The target, a bacterial PqqD family protein: MAKENIYRKKDEIVARKIADETILVPIRGKLADMQRIFSLNPVADFIWTQLEKETPVEKILSLMIDEFDVEEKKAEEDLLELIDDFLTENLIEKVA

The starting design, a 74-residue helical minibinder: MTEEEKKEVAKEIKEAIKKINELYEEAEEGGDVEEVKEKIEDILAGLYEMAEGYEDALEVVKDLEENFERFKNQ

The site was a stretch of strands and adjoining loops, where the target's hydrophobic I18, I23, V25, I27 and I37 lay among charged and polar residues. Every structure and outcome here was computed, not measured, so each binding effect is a prediction.

From the binder's first helix, A10 rested on target I18, K14 formed a salt bridge with target E21, and I17 lay against target I23 and I37. Further along, N21 hydrogen-bonded to the backbone of target I37, and Y24 leaned on target Q35. The binder's third helix covered target R16, V25, I27 and I37.

Trial 1 changed the binder by two swaps, E to I at position 59 and D to H at position 63. The verdict was reduced predicted binding. Both sat on the third helix, where E59 had grazed target R16, and D63 had formed a salt bridge with it while touching target V25. The variant could not be placed reliably on the target. Removing both negative charges near an arginine may have hurt, as may either new side chain, but these effects could not be separated. The start remained the working design.

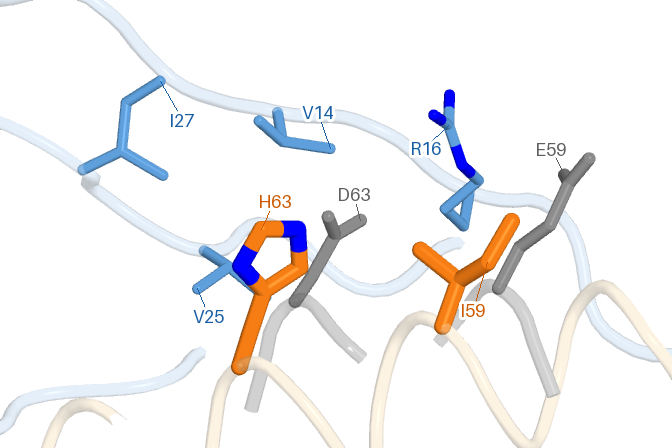
E to I at position 59 and D to H at position 63, with old side chains in gray, new ones in orange, and target V14, R16, V25 and I27 in blue. These views use one predicted model apiece and draw its polar contacts as dashes; the text goes by what most predictions agree on, which may be fewer bonds.

Trial 2 paired I to M at position 17 with L to M at position 64. In the models, the pair appeared to compromise binding and was dropped. Binder I17 and L64 had converged on target I37 from different helices, and no dependable arrangement emerged after the swaps. A flexible methionine may have filled the space of the branched isoleucine poorly, although that swap was not tested alone.

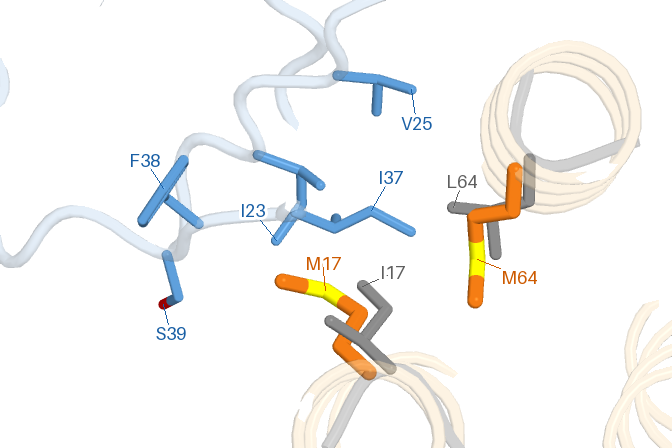
I to M at position 17 and L to M at position 64, near target I23, V25 and I37.

In trial 3, when E to D at position 59 and L to A at position 64 were introduced into the working design, predicted binding was weakened. Both swaps shortened side chains, and alanine plausibly fell short of target I37, which the leucine had reached. The modelled complex was too uncertain to confirm this, and neither swap was kept.

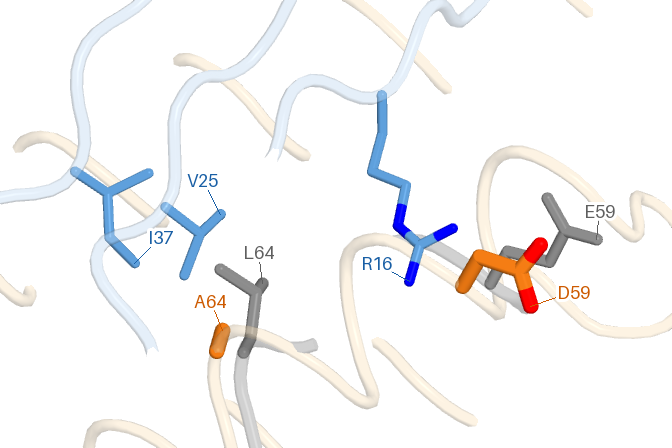
E to D at position 59 and L to A at position 64, with target R16, V25 and I37.

Trial 4 combined A to S at position 51 with N to Q at position 67. The variant's engagement with the target was predicted to intensify, and it became the working design. Position 51, on the second helix, had no lasting contact before or after. Binder Q67 kept the asparagine's contacts with target V25 and I37 and its hydrogen bond to the backbone of target P26, while also reaching target I27 and bonding to the backbone of target R36. Elsewhere, binder I20 met target I37, and binder R70 lost its own bond to target P26. The longer amide's reach between two loops is the likelier explanation, though the serine may have contributed.

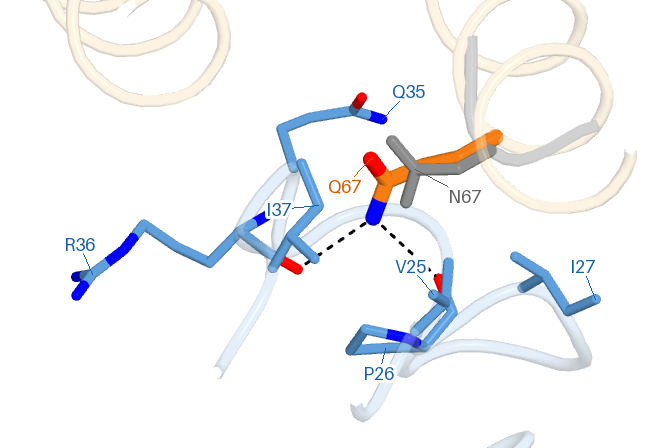
N to Q at position 67, among target V25, P26, I27, Q35, R36 and I37.

Trial 5 gave a binder with Y to F at position 54, a weaker predicted hit than the working design. Either ring at this loop position rested on target I18. Binder Q74 picked up target L31, while binder I20 left target I37. These contacts did not explain why the hydroxyl mattered, and the tyrosine stayed.

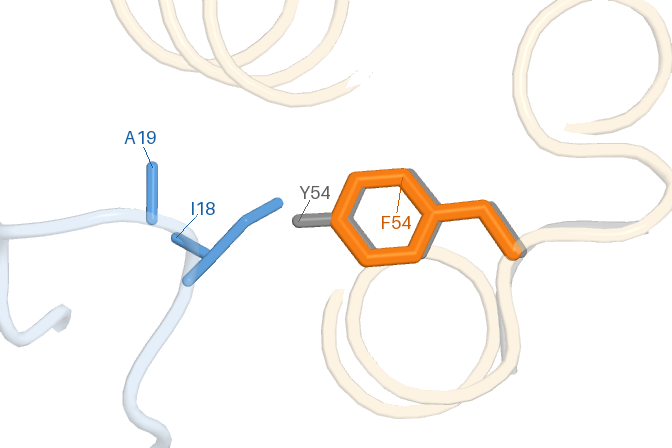
Y to F at position 54, beside target I18 and A19.

In trial 6, the verdict on Y to D at position 24 was sharply reduced predicted binding. The tyrosine had lain against target Q35, whereas the aspartate only skimmed target D33 and M34. Binder I20 shifted from target I37 to M34, binder F68 also met M34, and binder I13 reached target I18, but binder E66 lost target I27. A short, charged group probably could not replace the ring's broad surface, and the swap was discarded.

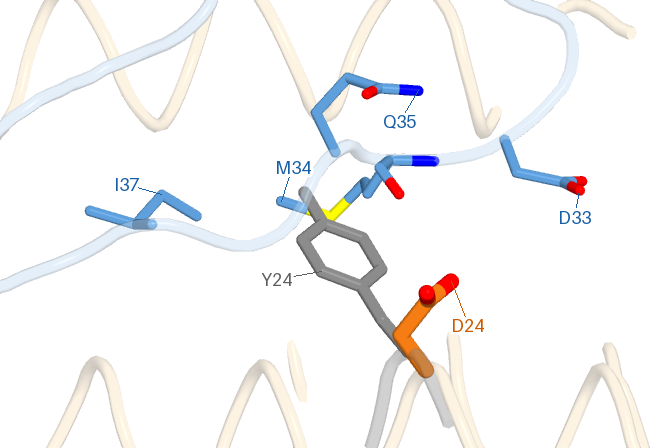
Y to D at position 24, with target D33, M34, Q35 and I37.

Trial 7, Y to R at position 24, appeared in the models to compromise binding severely. The arginine stayed against target Q35 and even hydrogen-bonded to its backbone. However, although binder I13 gained target I18, binder K14, I20 and Y54 lost their packing against target E21, I37 and I18, respectively. Length and a new hydrogen bond seemed no substitute for the ring, which was retained.

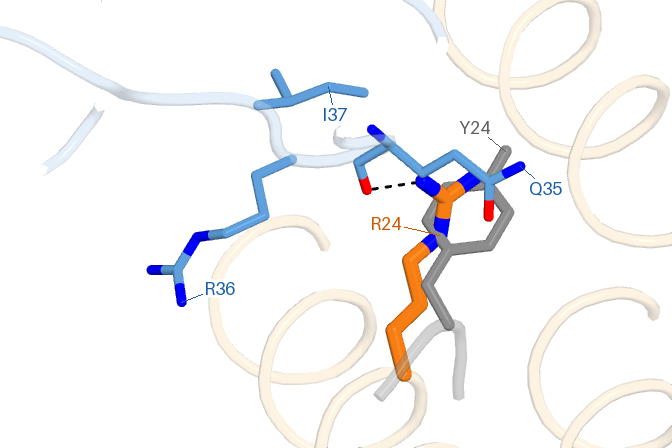
Y to R at position 24, with target Q35, R36 and I37.

When trial 8 introduced Y to Q at position 24 into the working design, predicted binding was greatly weakened. The glutamine made only glancing contact with target M34 and Q35, and binder K14, I20 and E66 lost packing against target E21, I37 and I27, respectively. Acidic, basic and neutral replacements had all disturbed distant contacts, suggesting that the tyrosine helped seat the whole binder. It stayed in place.

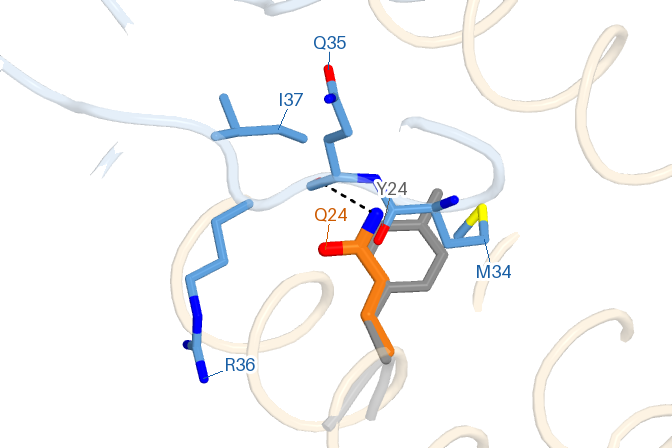
Y to Q at position 24, with target M34, Q35, R36 and I37.

Trial 9 joined N to S at position 21 with A to L at position 57. Engagement with the target was predicted to fade markedly, and both swaps were dropped. Binder N21 had touched target R36 and I37 and bonded to the latter's backbone, while binder A57 had just brushed target I18. The variant found no convincing placement. Serine may have been too short for that bond, or leucine may have crowded the start of the third helix.

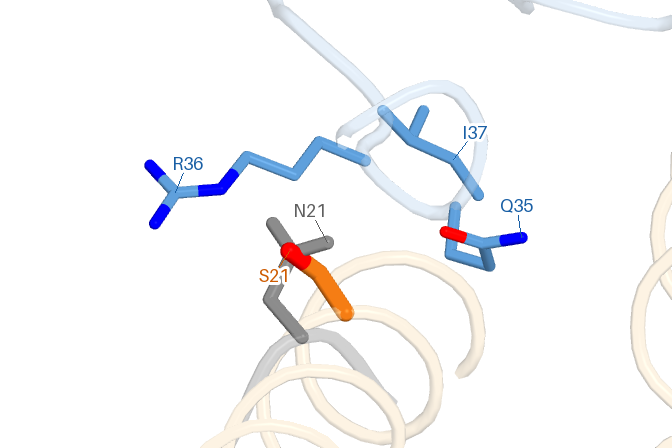
N to S at position 21, near target Q35, R36 and I37.

Trial 10 produced a binder with R to V at position 70, a stronger predicted hit than the working design, which it replaced. The arginine, late in the third helix, had been hydrogen-bonding to the backbone of target G29, whereas the valine nestled against target A32. Binder Q74 gained a hydrogen bond to target Q35, while binder I20 left target I37 and binder E59 lost a salt bridge it had by then formed with target R16. A compact nonpolar residue may have fitted beside this target loop more easily than a long, charged one.

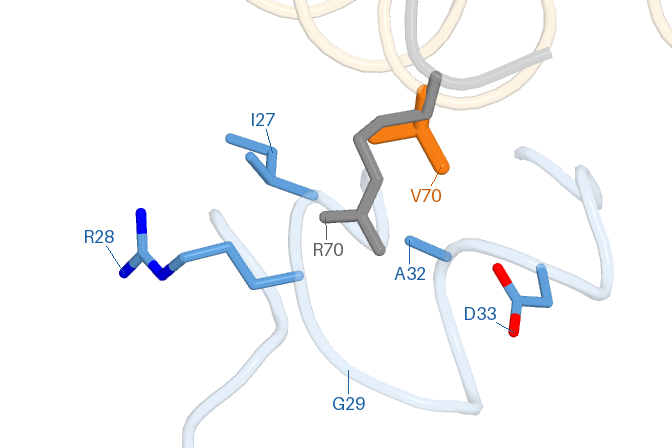
R to V at position 70, beside target I27, R28, G29, A32 and D33.

In trial 11, the verdict on D to A at position 63 was improved predicted binding, and the swap was carried forward. The alanine gave up the salt bridge to target R16 but kept target V25 and added target V14. Binder I20 regained target I37, binder L64 reached target V25, and binder Q67 bonded to the backbone of target Q35. Binder V60, V70 and F71 lost target R16, A32 and Q35, respectively. The target's valines probably suited a small nonpolar neighbor better than a carboxylate, which is costly to strip of water. This also suggested that losing this salt bridge did not by itself explain trial 1, with its bulkier histidine.

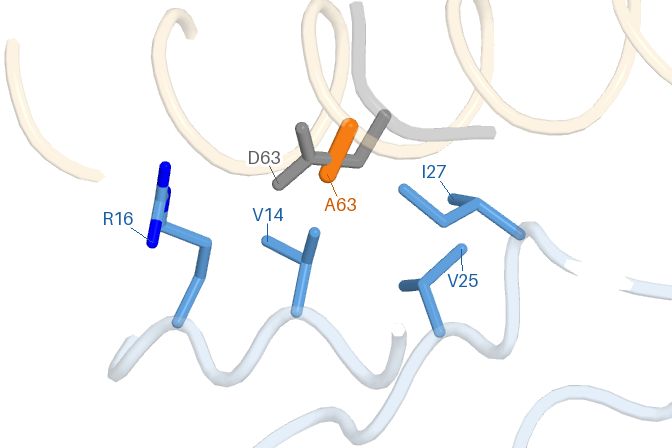
D to A at position 63, with target V14, R16, V25 and I27.

Trial 12, Y to P at position 54, appeared to compromise modelled binding and was not kept. The proline had no stable contact where the tyrosine had covered target I18, and binder Q67 lost its bond to the backbone of target Q35. The missing ring may have mattered, as may a stiffer loop, though the phenylalanine result had shown that touching I18 was not the whole story.

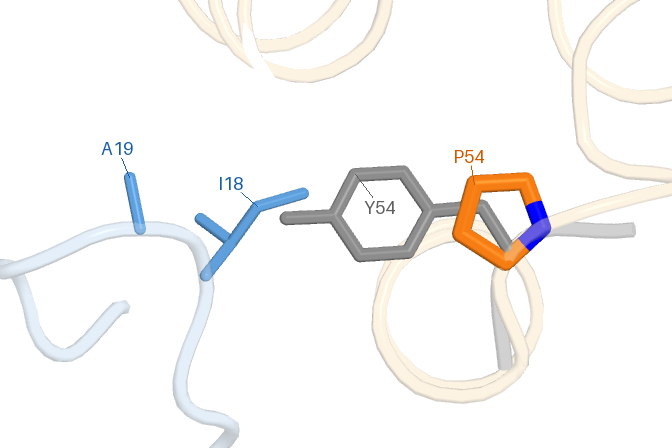
Y to P at position 54, beside target I18 and A19.

When trial 13 introduced K to R at position 6 and L to M at position 64, predicted binding was improved, and both swaps entered the working design. Neither residue at position 6 held a contact with the target. Binder M64 kept target I37 but lost target V25, the backbone bond from binder Q67 to target Q35 moved to R36, and binder I20 and N21 stopped packing against target I37. These changes did not readily explain the gain or assign it to either swap. Methionine was evidently acceptable here, which cast suspicion on position 17 in trial 2, although the surrounding sequence had since changed.

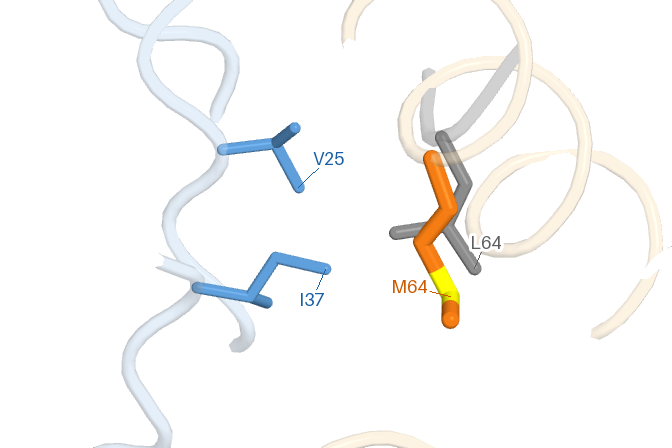
L to M at position 64, with target V25 and I37.

With N to W at position 21, in trial 14, engagement with the target was predicted to fade. The asparagine had touched target R36 and bonded to the backbone of target I37, whereas the tryptophan lay on target M34. Binder I17, Y24 and E28 lost target I23, Q35 and M34, respectively, while binder Y54 bonded to the backbone of target A19 and binder D56 met target R16. The large ring seemed to displace the first helix as well as remove a backbone bond, and the asparagine was retained.

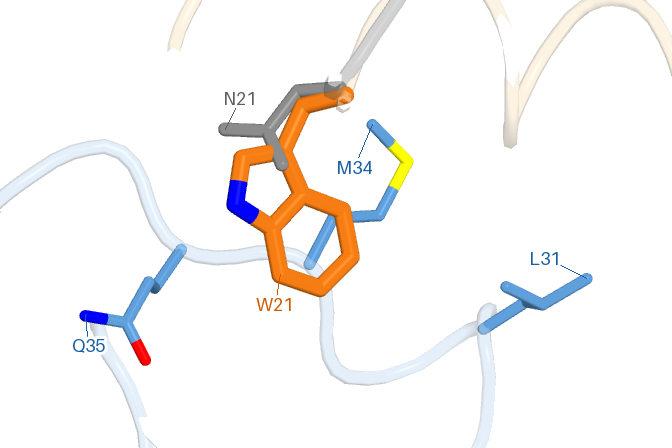
N to W at position 21, with the old binder laid onto the new pose near target L31, M34 and Q35.

Trial 15 gave a binder with D to P at position 56, a predicted hit comparable to the working design, which stood unchanged. Both residues only grazed target K17. Proline is often tolerated at the start of a helix, which may be why it made little difference here.

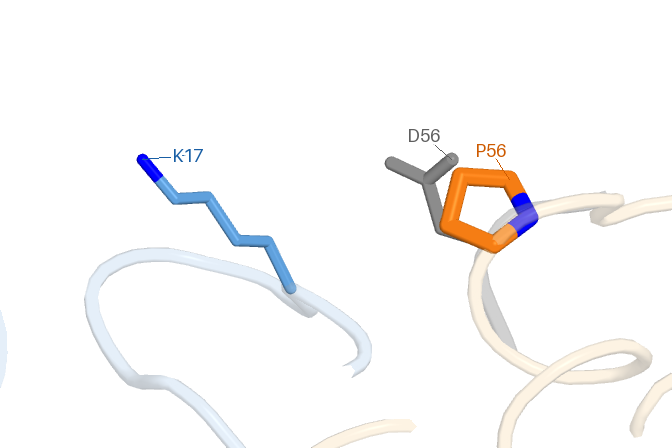
D to P at position 56, near target K17.

In trial 16, the verdict on K to E at position 62 was essentially unchanged predicted binding. Neither side chain at this third-helix position engaged the target consistently, so the charge reversal presumably had little to act on. The lysine stayed.

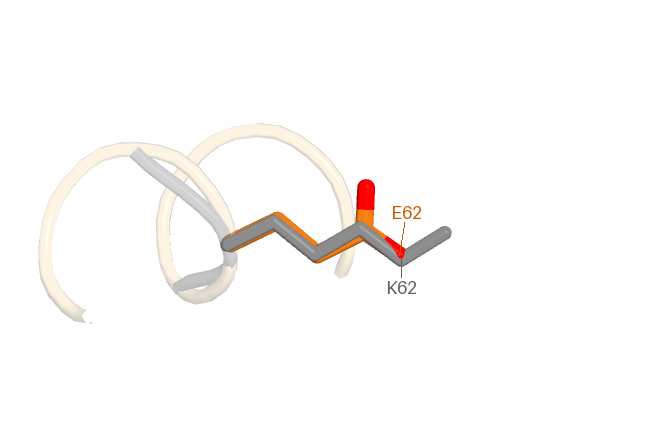
K to E at position 62, with no target residue close enough to be drawn.

The best design came from trial 13. It carried R6, S51, A63, M64, Q67 and V70, had a confidently modelled interface, and was predicted to bind far better than the start.

Its sequence: MTEEERKEVAKEIKEAIKKINELYEEAEEGGDVEEVKEKIEDILAGLYEMSEGYEDALEVVKAMEEQFEVFKNQ

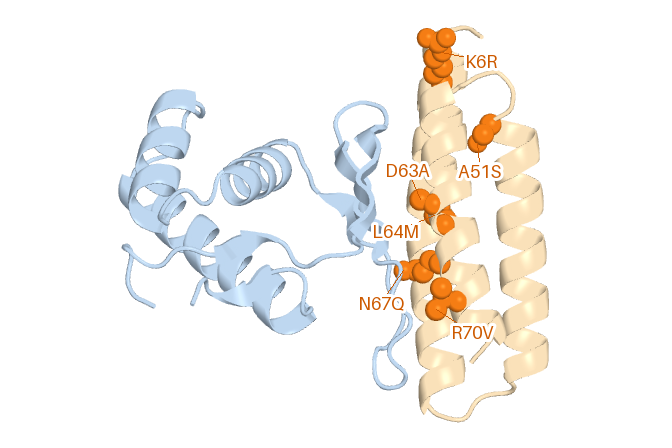
The whole final complex, with the target in pale blue, the binder in pale orange, and side chains that differ from the start as orange spheres.

For this target, the predictions favored a binder that covered the hydrophobic patch around I23, V25 and I37 while hydrogen-bonding to nearby backbone. On the binder's first helix, that meant a hydrophobic residue at 17, asparagine at 21 for the backbone of target I37, and tyrosine at 24 against target Q35. The salt bridge from binder K14 to target E21 persisted but was never tested. In the loop, tyrosine at 54 outperformed both phenylalanine and proline.

On the third helix, the predictions favored small nonpolar side chains at 63 and 70, even at the cost of a salt bridge or hydrogen bond. The best design also used methionine at 64 against target I37 and glutamine at 67 between the backbones of target P26 and R36, though each arrived with a second swap. Positions 56 and 62 tolerated the swaps tried. The changes to avoid, by these predictions, were charged or polar replacements for the ring at 24, bulk at 21 and, less certainly because they came in pairs, shorter side chains at 21 or 64.